A minibinder against a RelE/ParE family toxin

The binder covered a helical surface of a type II toxin-antitoxin system RelE/ParE family toxin from an unclassified Azospirillum. Aromatic rings and other nonpolar side chains made up much of this surface, alongside arginines and an aspartate.

Target sequence: MKVRWADKALTEAYRIFAYILPDNPTAARAVYDAAFVTANTLVRFPYRYRDRGGGYRRVPVAHYDYCILYGVRQAVDGPYVSIESVRHAARRPQPR

Starting sequence of the 64-residue binder: MTPNKIIDVILEVVSEYKKSKDGPPPKAAEKYVSKLEKKLGLDASEAPILQDLVFLVLEKIQNQ

Modelled complex:
Amino acid sequence: MKVRWADKALTEAYRIFAYILPDNPTAARAVYDAAFVTANTLVRFPYRYRDRGGGYRRVPVAHYDYCILYGVRQAVDGPYVSIESVRHAARRPQPR
Amino acid sequence: MTPNKIIDVILEVVSEYKKSKDGPPPKAAEKYVSKLEKKLGLDASEAPILQDLVFLVLEKIQNQ
């Protein structure tokens, strides 16, 4: 199963990096890298996180106050994980 | 171009900006991105995104 990043989600990841960078370059890189690591873990168990409506699911970015919104989409060559958004999670409860 | 390559370019441009007494951030951003686009062989679709991100970072640094 493949992971595909929507352009919006990539742009959001880049903007998170750019936002943190002047204040803390080490953290900026760590959060950015963690987002991609977290996204790649989804190929093994893509349905692990509950459907929150419309086929969208949420996975926390480990060790940081960010989350990834994703879904499982169908392509001609089979299903793939679609990364739809990367967001700061500070004002949203994380699922247990 | 890989997502890590974009981040590395942003870091390089910020480093060059801090060393140089170039003009205002938007003009400086264009200069550095254009230099690195040629060196790194960036796709034409990647250049506008990179320009926006570099401008955002340099503006924030200037305002600190």

All structures and outcomes here were predicted rather than measured, and real binding may differ. The binder met the target mainly through its first and third helices. Each variant was built on, and compared with, the parent sequence, meaning the best design up to that point.

The first variant put phenylalanine in place of Lys60, in the binder's third helix. The lysine had formed a salt bridge with target Asp23, hydrogen-bonded to the backbone of Tyr19 and rested against Pro22. Following this change, the complex was predicted to be less stable. No reliable binding position emerged, but a phenyl ring has neither charge nor a hydrogen-bond donor, so the loss of the polar contacts was a likely cause.

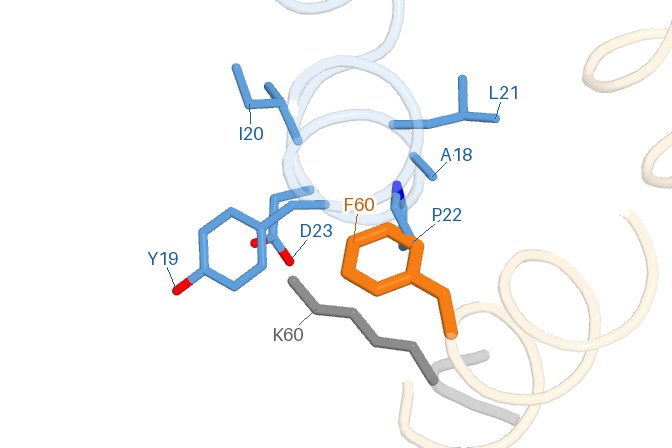
Phenylalanine (orange) in place of Lys60 (gray), overlaid on the parent's pose, with target residues including Tyr19, Pro22 and Asp23 in blue. Dashes in these pictures mark polar contacts in a single prediction; the text goes by what most predictions agree on, which may be fewer bonds.

Next came phenylalanine in place of Leu53, which lay in the same helix against target Tyr14 and Arg15. The prediction classed this variant as affinity-reducing. Its placement on the target was uncertain. Both side chains are hydrophobic, so the difficulty may have been the size and rigidity of the ring.

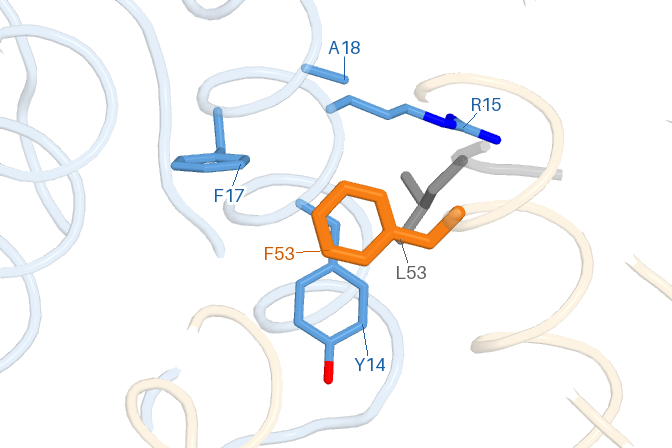
Phenylalanine in place of Leu53, with target Tyr14, Arg15, Phe17 and Ala18.

Another third-helix variant combined phenylalanine in place of Leu56, methionine in place of Val57 and tryptophan in place of Lys60. Leu56 had made no lasting contact, Val57 had touched target Ala18, and Lys60 had engaged target Tyr19, Pro22 and Asp23. After these changes, the binder was expected to hold the target more loosely than the parent sequence did. The new contacts were unresolved, and either added bulk or the missing charge could have been responsible.

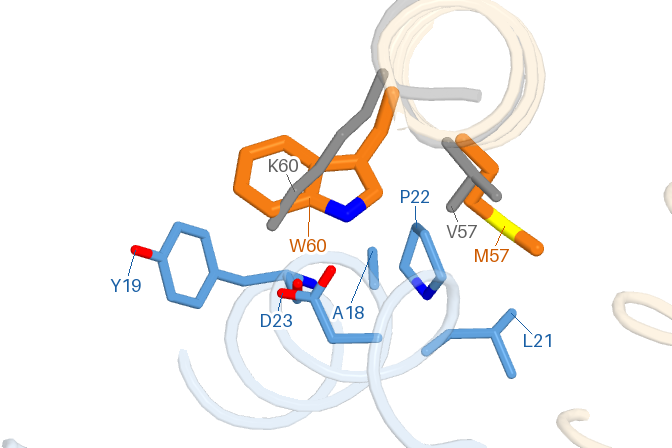
Tryptophan in place of Lys60 and methionine in place of Val57, overlaid on the parent's pose beside target Ala18, Tyr19, Pro22 and Asp23.

Leucine in place of Pro3 was paired with tryptophan in place of Ile61. The proline, in the binder's opening loop, had touched target Phe36 and made a backbone hydrogen bond to Tyr32, while the third-helix isoleucine had met target Pro22. The modelled complex became less stable. It had no dependable geometry, though the larger side chains might have crowded either site.

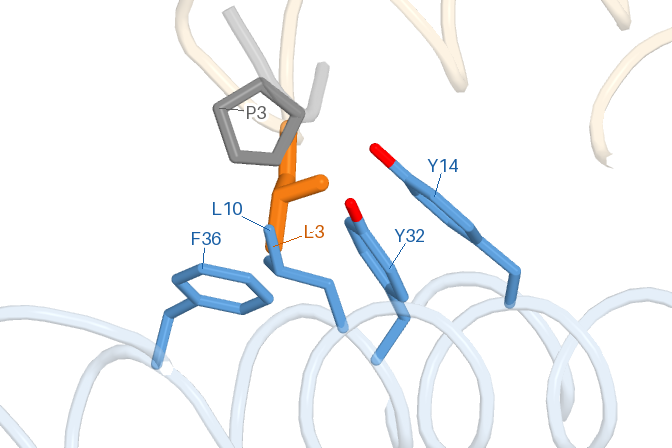
Leucine in place of Pro3, with target Leu10, Tyr14, Tyr32 and Phe36.

The next variant had methionine in place of Leu11 and threonine in place of Val57. From the first helix, Leu11 had contacted target Phe17 and Leu21, while Val57 had covered target Ala18. The pair was computed to be affinity-reducing. No clear bound arrangement was found. Threonine resembles valine in shape but may have brought an unpartnered hydroxyl to a nonpolar spot, and the flexible methionine could also have contributed.

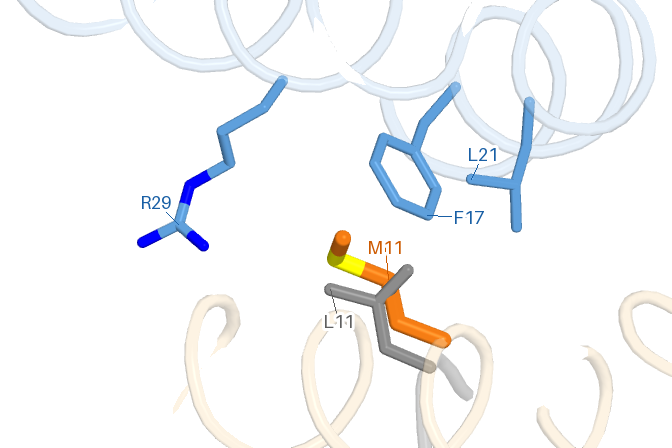
Methionine in place of Leu11, with target Phe17, Leu21 and Arg29.

Leucine was then put in place of both Ile10, in the first helix, and Ile49, in the third. The former had leaned on target Phe17, and the latter had only grazed target Tyr14. The binder was predicted to grip the target more tightly than the parent sequence did. Leu10 kept the contact with target Phe17, and Leu49 settled against target Tyr14. Elsewhere, binder Val14 reached target Leu21, binder Leu56 reached target Ala18, and binder Lys18 hydrogen-bonded to the backbone of target Pro22, although binder Pro3 let go of target Tyr32 and Phe36. Leucine branches farther from the backbone than isoleucine and suits helices better, which may have helped seat the binder. Neither change was tested alone, and both entered the parent sequence.

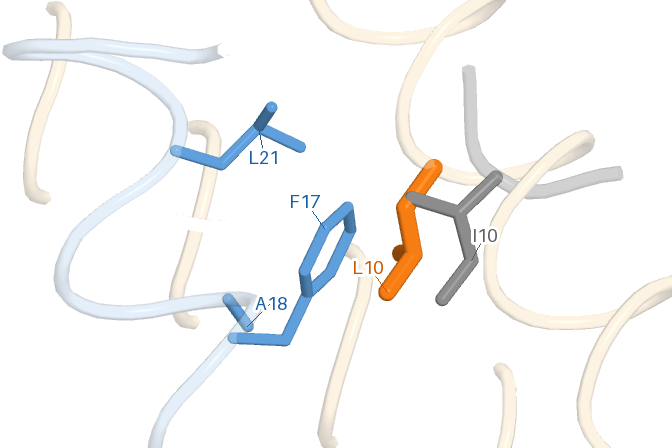
Leucine in place of Ile10, with target Phe17, Ala18 and Leu21.

This parent received isoleucine in place of Val14, which had touched target Leu21, and glutamine in place of Leu56, which had lain against target Arg15 and Ala18. The resulting complex was less stable in the prediction. Ile14 still met target Leu21, but Gln56 merely brushed target Arg15, Ala18 and Tyr19. Binder Lys18 lost its hydrogen bond, and binder Lys60 its packing against target Tyr19. The polar glutamine probably covered this patch less well, though isoleucine may have shared the blame.

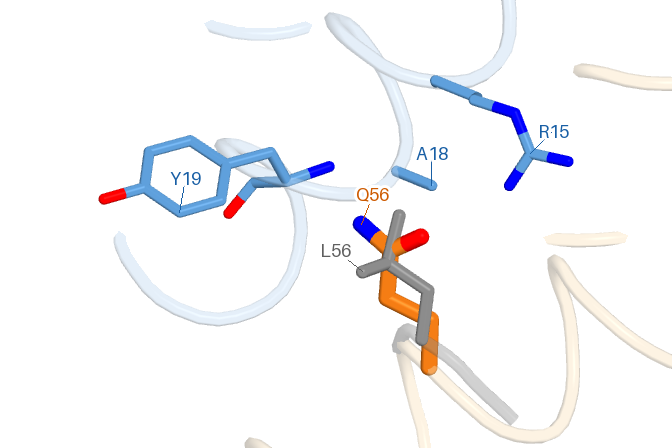
Glutamine in place of Leu56, with target Arg15, Ala18 and Tyr19.

Valine in place of Ile7 came with leucine in place of Lys18 and phenylalanine in place of Val57. On the target, Ile7 had contacted Phe17 and Tyr32, Lys18 the backbone of Pro22, and Val57 Ala18. The predicted effect was strongly affinity-reducing. The binder could not be placed with confidence. Less coverage of the aromatic rings, a lost hydrogen bond and crowding over the alanine were all plausible causes.

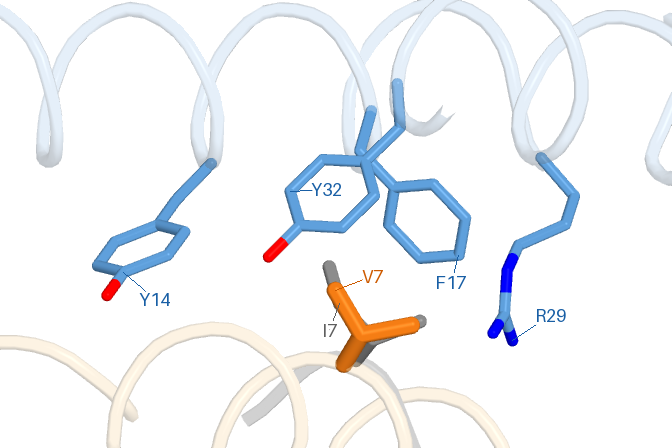
Valine in place of Ile7, with target Tyr14, Phe17, Arg29 and Tyr32.

A single change put valine in place of Leu11, the binder's neighbor to target Phe17 and Leu21. Afterward, the binder was expected to hold on more tightly than the parent sequence. Valine kept both partners, and binder Gln64 lost a hydrogen bond to the backbone of target Pro22, so the contacts did not explain the gain. Perhaps the shorter side chain fitted the space more easily. Val11 was carried forward.

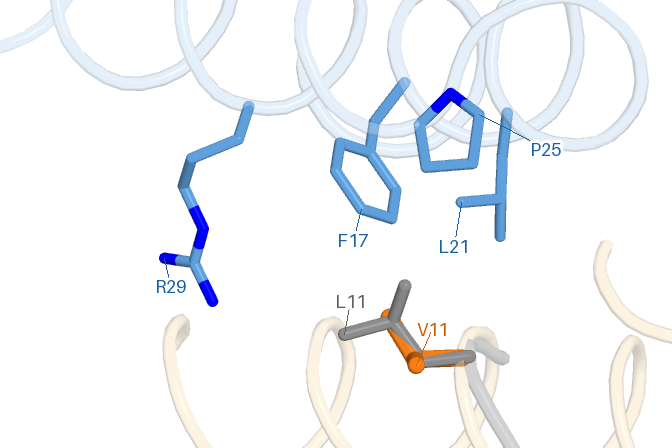
Valine in place of Leu11, with target Phe17, Leu21, Pro25 and Arg29.

The following variant had serine in place of Asn4, glutamate in place of Lys60 and methionine in place of Ile61. Asn4, in the opening loop, had skimmed target Arg29 and Tyr32. Lys60 had bonded to target Tyr19 and Asp23, and Ile61 had touched target Pro22. The computed complex was far less stable. Its geometry was uncertain, but glutamate would put a negative charge near target Asp23, possibly turning attraction into repulsion.

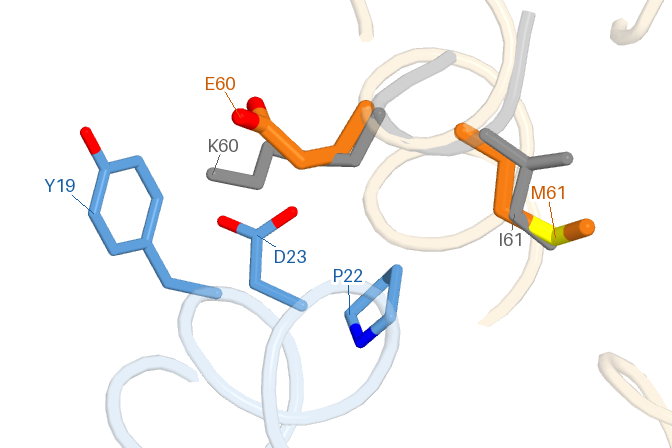
Glutamate in place of Lys60 and methionine in place of Ile61, overlaid on the parent's pose beside target Tyr19, Pro22 and Asp23.

Isoleucine in place of Val11, beside target Phe17 and Leu21, was tried with arginine in place of Leu56, beside target Ala18. The prediction classed the pair as affinity-neutral. Ile11 retained the valine's contacts, while Arg56 lay along target Arg15, bringing like charges close. That packing may have offset the repulsion. The parent sequence stayed as it was.

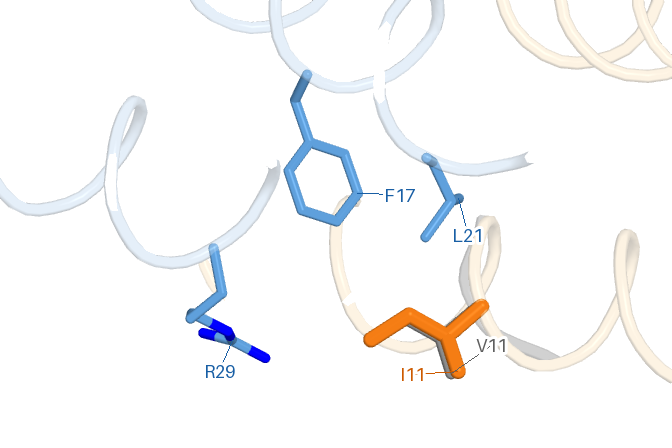
Isoleucine in place of Val11, with target Phe17, Leu21 and Arg29.

The third helix then took proline in place of Leu49, asparagine in place of Leu53 and glutamate in place of Lys60. Between them, the leucines had covered target Thr11, Tyr14 and Arg15, and the lysine had paired with target Asp23. The modelled binder held the target far more loosely than the parent sequence did. No trustworthy pose was obtained. Proline can disrupt a helix, asparagine offers little nonpolar surface and glutamate reversed the charge, so each could have done harm.

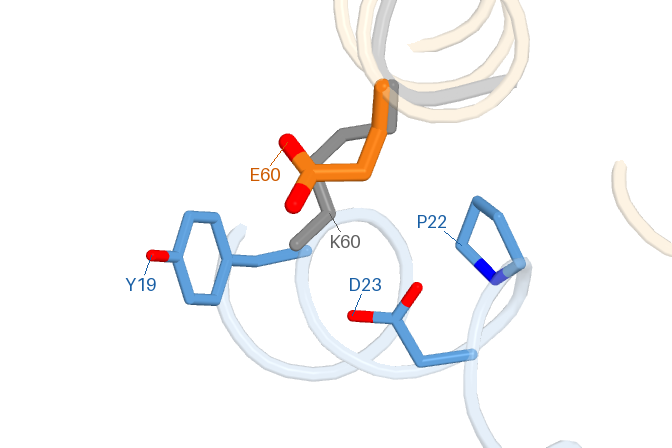
Glutamate in place of Lys60, overlaid on the parent's pose beside target Tyr19, Pro22 and Asp23.

Glutamate in place of Pro3 was combined with leucine in place of Ile6 and tyrosine in place of Lys60. Pro3 and Ile6 had both rested on target Tyr14, while Lys60 had engaged target Tyr19, Pro22 and Asp23. Following these changes, predicted stability fell sharply. The new contacts could not be assigned, but the result agreed with the earlier variants lacking the lysine, without clearing the other changes.

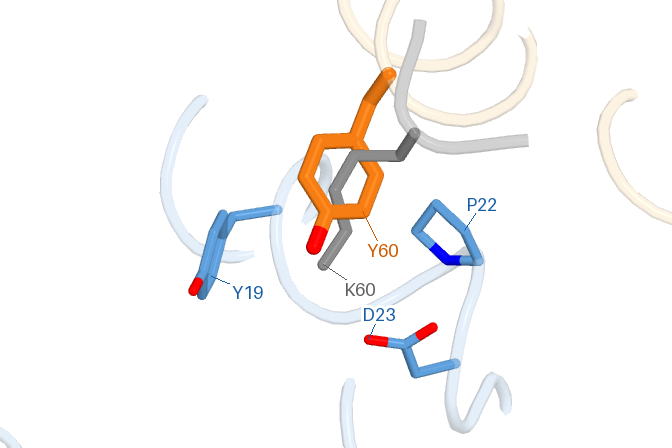
Tyrosine in place of Lys60, with target Tyr19, Pro22 and Asp23.

Next were tryptophan in place of Val11, which had met target Phe17 and Leu21, and serine in place of Leu49, which had met target Thr11 and Tyr14. This variant was computed to be strongly affinity-reducing. Its position on the target remained unsettled. Tryptophan may have been too large for a site that suited valine, and serine too small and polar to cover the tyrosine.

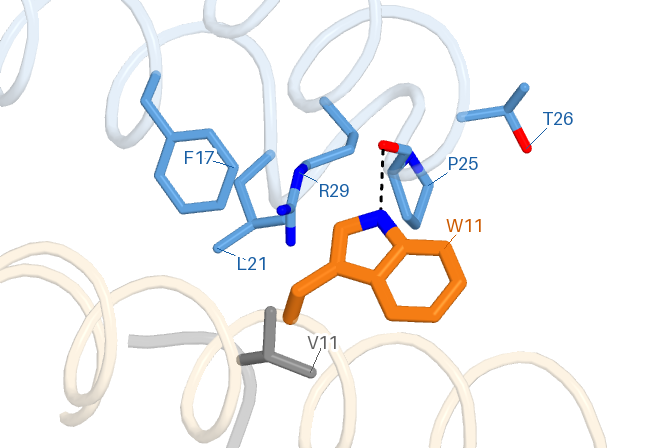
Tryptophan in place of Val11, with target Phe17, Leu21, Pro25, Thr26 and Arg29.

Proline was put in place of Ile7, which sat near the start of the first helix against target Phe17 and Tyr32. The binder was predicted to hold on about as tightly as the parent sequence. Proline touched the same rings, binder Leu10 reached target Ala18, and binder Pro3 traded its contact with target Tyr14 for a backbone hydrogen bond to target Tyr32. Proline was probably tolerated because a helix's first turn does not need the backbone NH that it lacks. The parent sequence was retained.

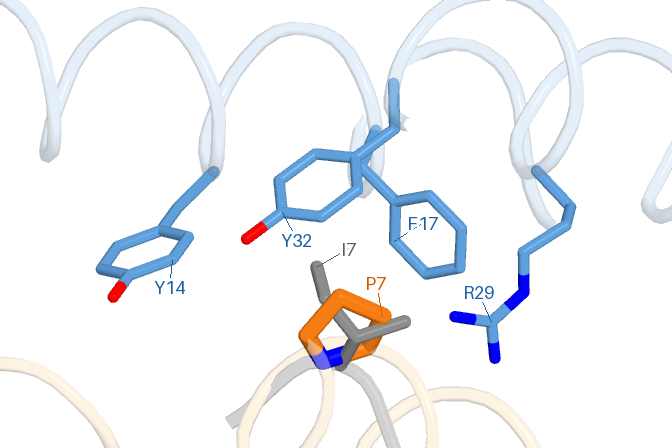
Proline in place of Ile7, with target Tyr14, Phe17, Arg29 and Tyr32.

Proline in place of Ile7 then appeared with methionine in place of Ile6 and serine in place of Lys27. Ile7 had contacted target Phe17 and Tyr32, Ile6 had touched target Tyr14, and Lys27, in the second helix, had had no regular partner on the target. The complex was predicted to be far more stable. Met6 stayed on target Tyr14, and Pro7 met target Arg29 as well as Phe17 and Tyr32. Binder Pro3 and Leu10 shifted as they had with proline alone, and binder Lys18 lost its hydrogen bond to target Pro22. Since proline alone had been neutral, the gain presumably needed the methionine, the serine or both, perhaps with flexible methionine easing the fit beside proline. All three changes entered the parent sequence.

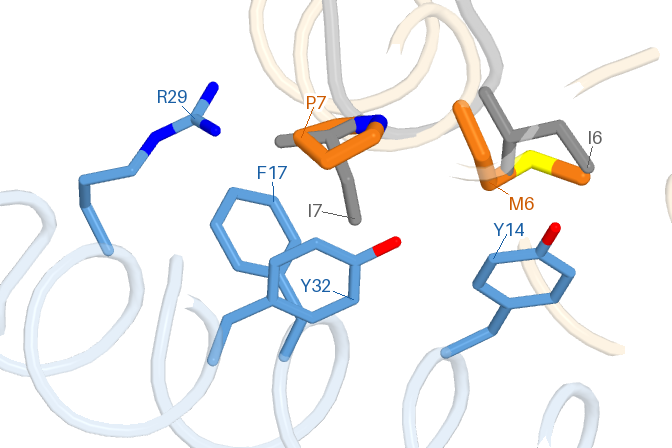
Proline in place of Ile7 and methionine in place of Ile6, with target Tyr14, Phe17, Arg29 and Tyr32.

Alanine in place of Ser34, in the second helix, accompanied lysine in place of Gln62, in the third. Neither original residue had consistently touched the target. The prediction classed this variant as strongly affinity-reducing. The new residues also made no lasting contact, and binder Pro7 lost touch with target Arg29. That small difference hardly explained so large an effect.

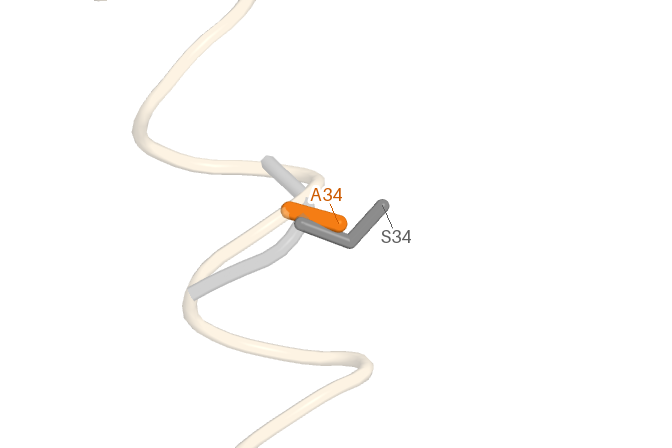
Alanine in place of Ser34, with no target residue near enough to be drawn.

The first helix received glutamate in place of Met6, asparagine in place of Pro7 and leucine in place of Val14. Met6 had covered target Tyr14, Pro7 had met target Phe17, Arg29 and Tyr32, and Val14 had touched target Leu21. The binder's expected hold was far looser than that of the parent sequence. Its pose was unreliable, but polar side chains were probably poor partners for the aromatic patch, and the larger leucine may have added strain.

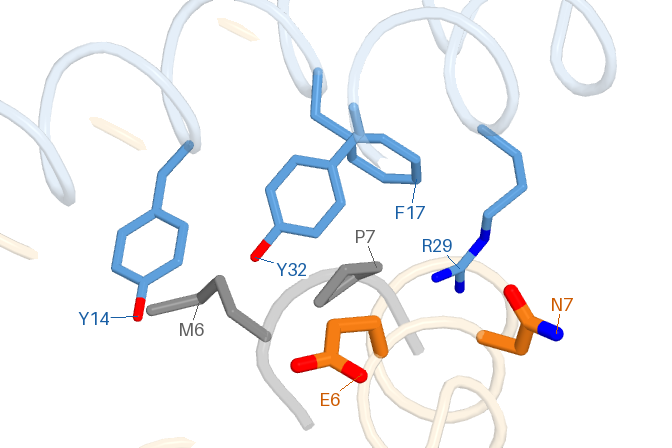
Asparagine in place of Pro7 and glutamate in place of Met6, overlaid on the parent's pose beside target Tyr14, Phe17, Arg29 and Tyr32.

The best design overall carried Met6, Pro7, Leu10, Val11, Ser27 and Leu49. Its interface was modelled with confidence, and it was predicted to bind far better than the starting design.

Final sequence: MTPNKMPDVLVEVVSEYKKSKDGPPPSAAEKYVSKLEKKLGLDASEAPLLQDLVFLVLEKIQNQ

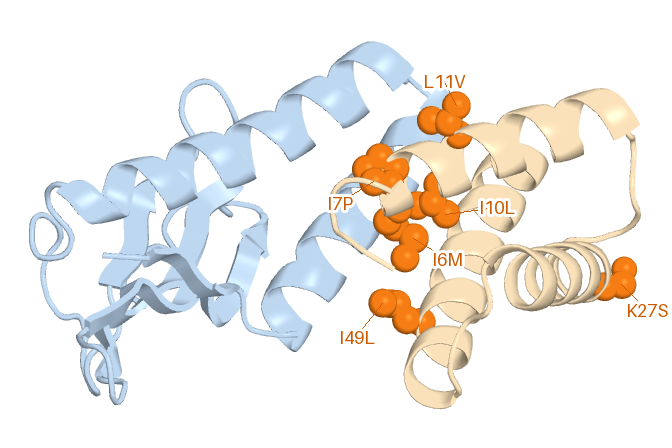
The whole final complex, with the target pale blue, the binder pale orange and the side chains that differ from the start as orange spheres.

The predictions favored nonpolar side chains of modest size over this target's hydrophobic surface. In the binder's first helix, Met6 covered target Tyr14, Pro7 met target Phe17, Arg29 and Tyr32, and binder Leu10, Val11 and Val14 spread across target Phe17, Ala18 and Leu21. In the third helix, leucines at 49, 53 and 56, with Val57 and Ile61, followed the target from Thr11 to Pro22.

They also favored complementary charge, most clearly lysine at binder position 60 facing target Asp23 and the backbone of Tyr19. Every variant that replaced it fared worse. Binder Asp8 and Asp52 formed salt bridges with target Arg29 and Arg15, respectively, and binder Gln64 hydrogen-bonded to target Pro22 and Asp23, though these positions were never varied.

The predictions argued against aromatic residues at binder positions 53 and 60. Less directly, because the changes came in groups, they disfavored large rings at 11, 56, 57 and 61, an acid at 60, and polar replacements at 6, 7, 49, 53 and 57. Even positions that did not touch the target could not be assumed safe to change.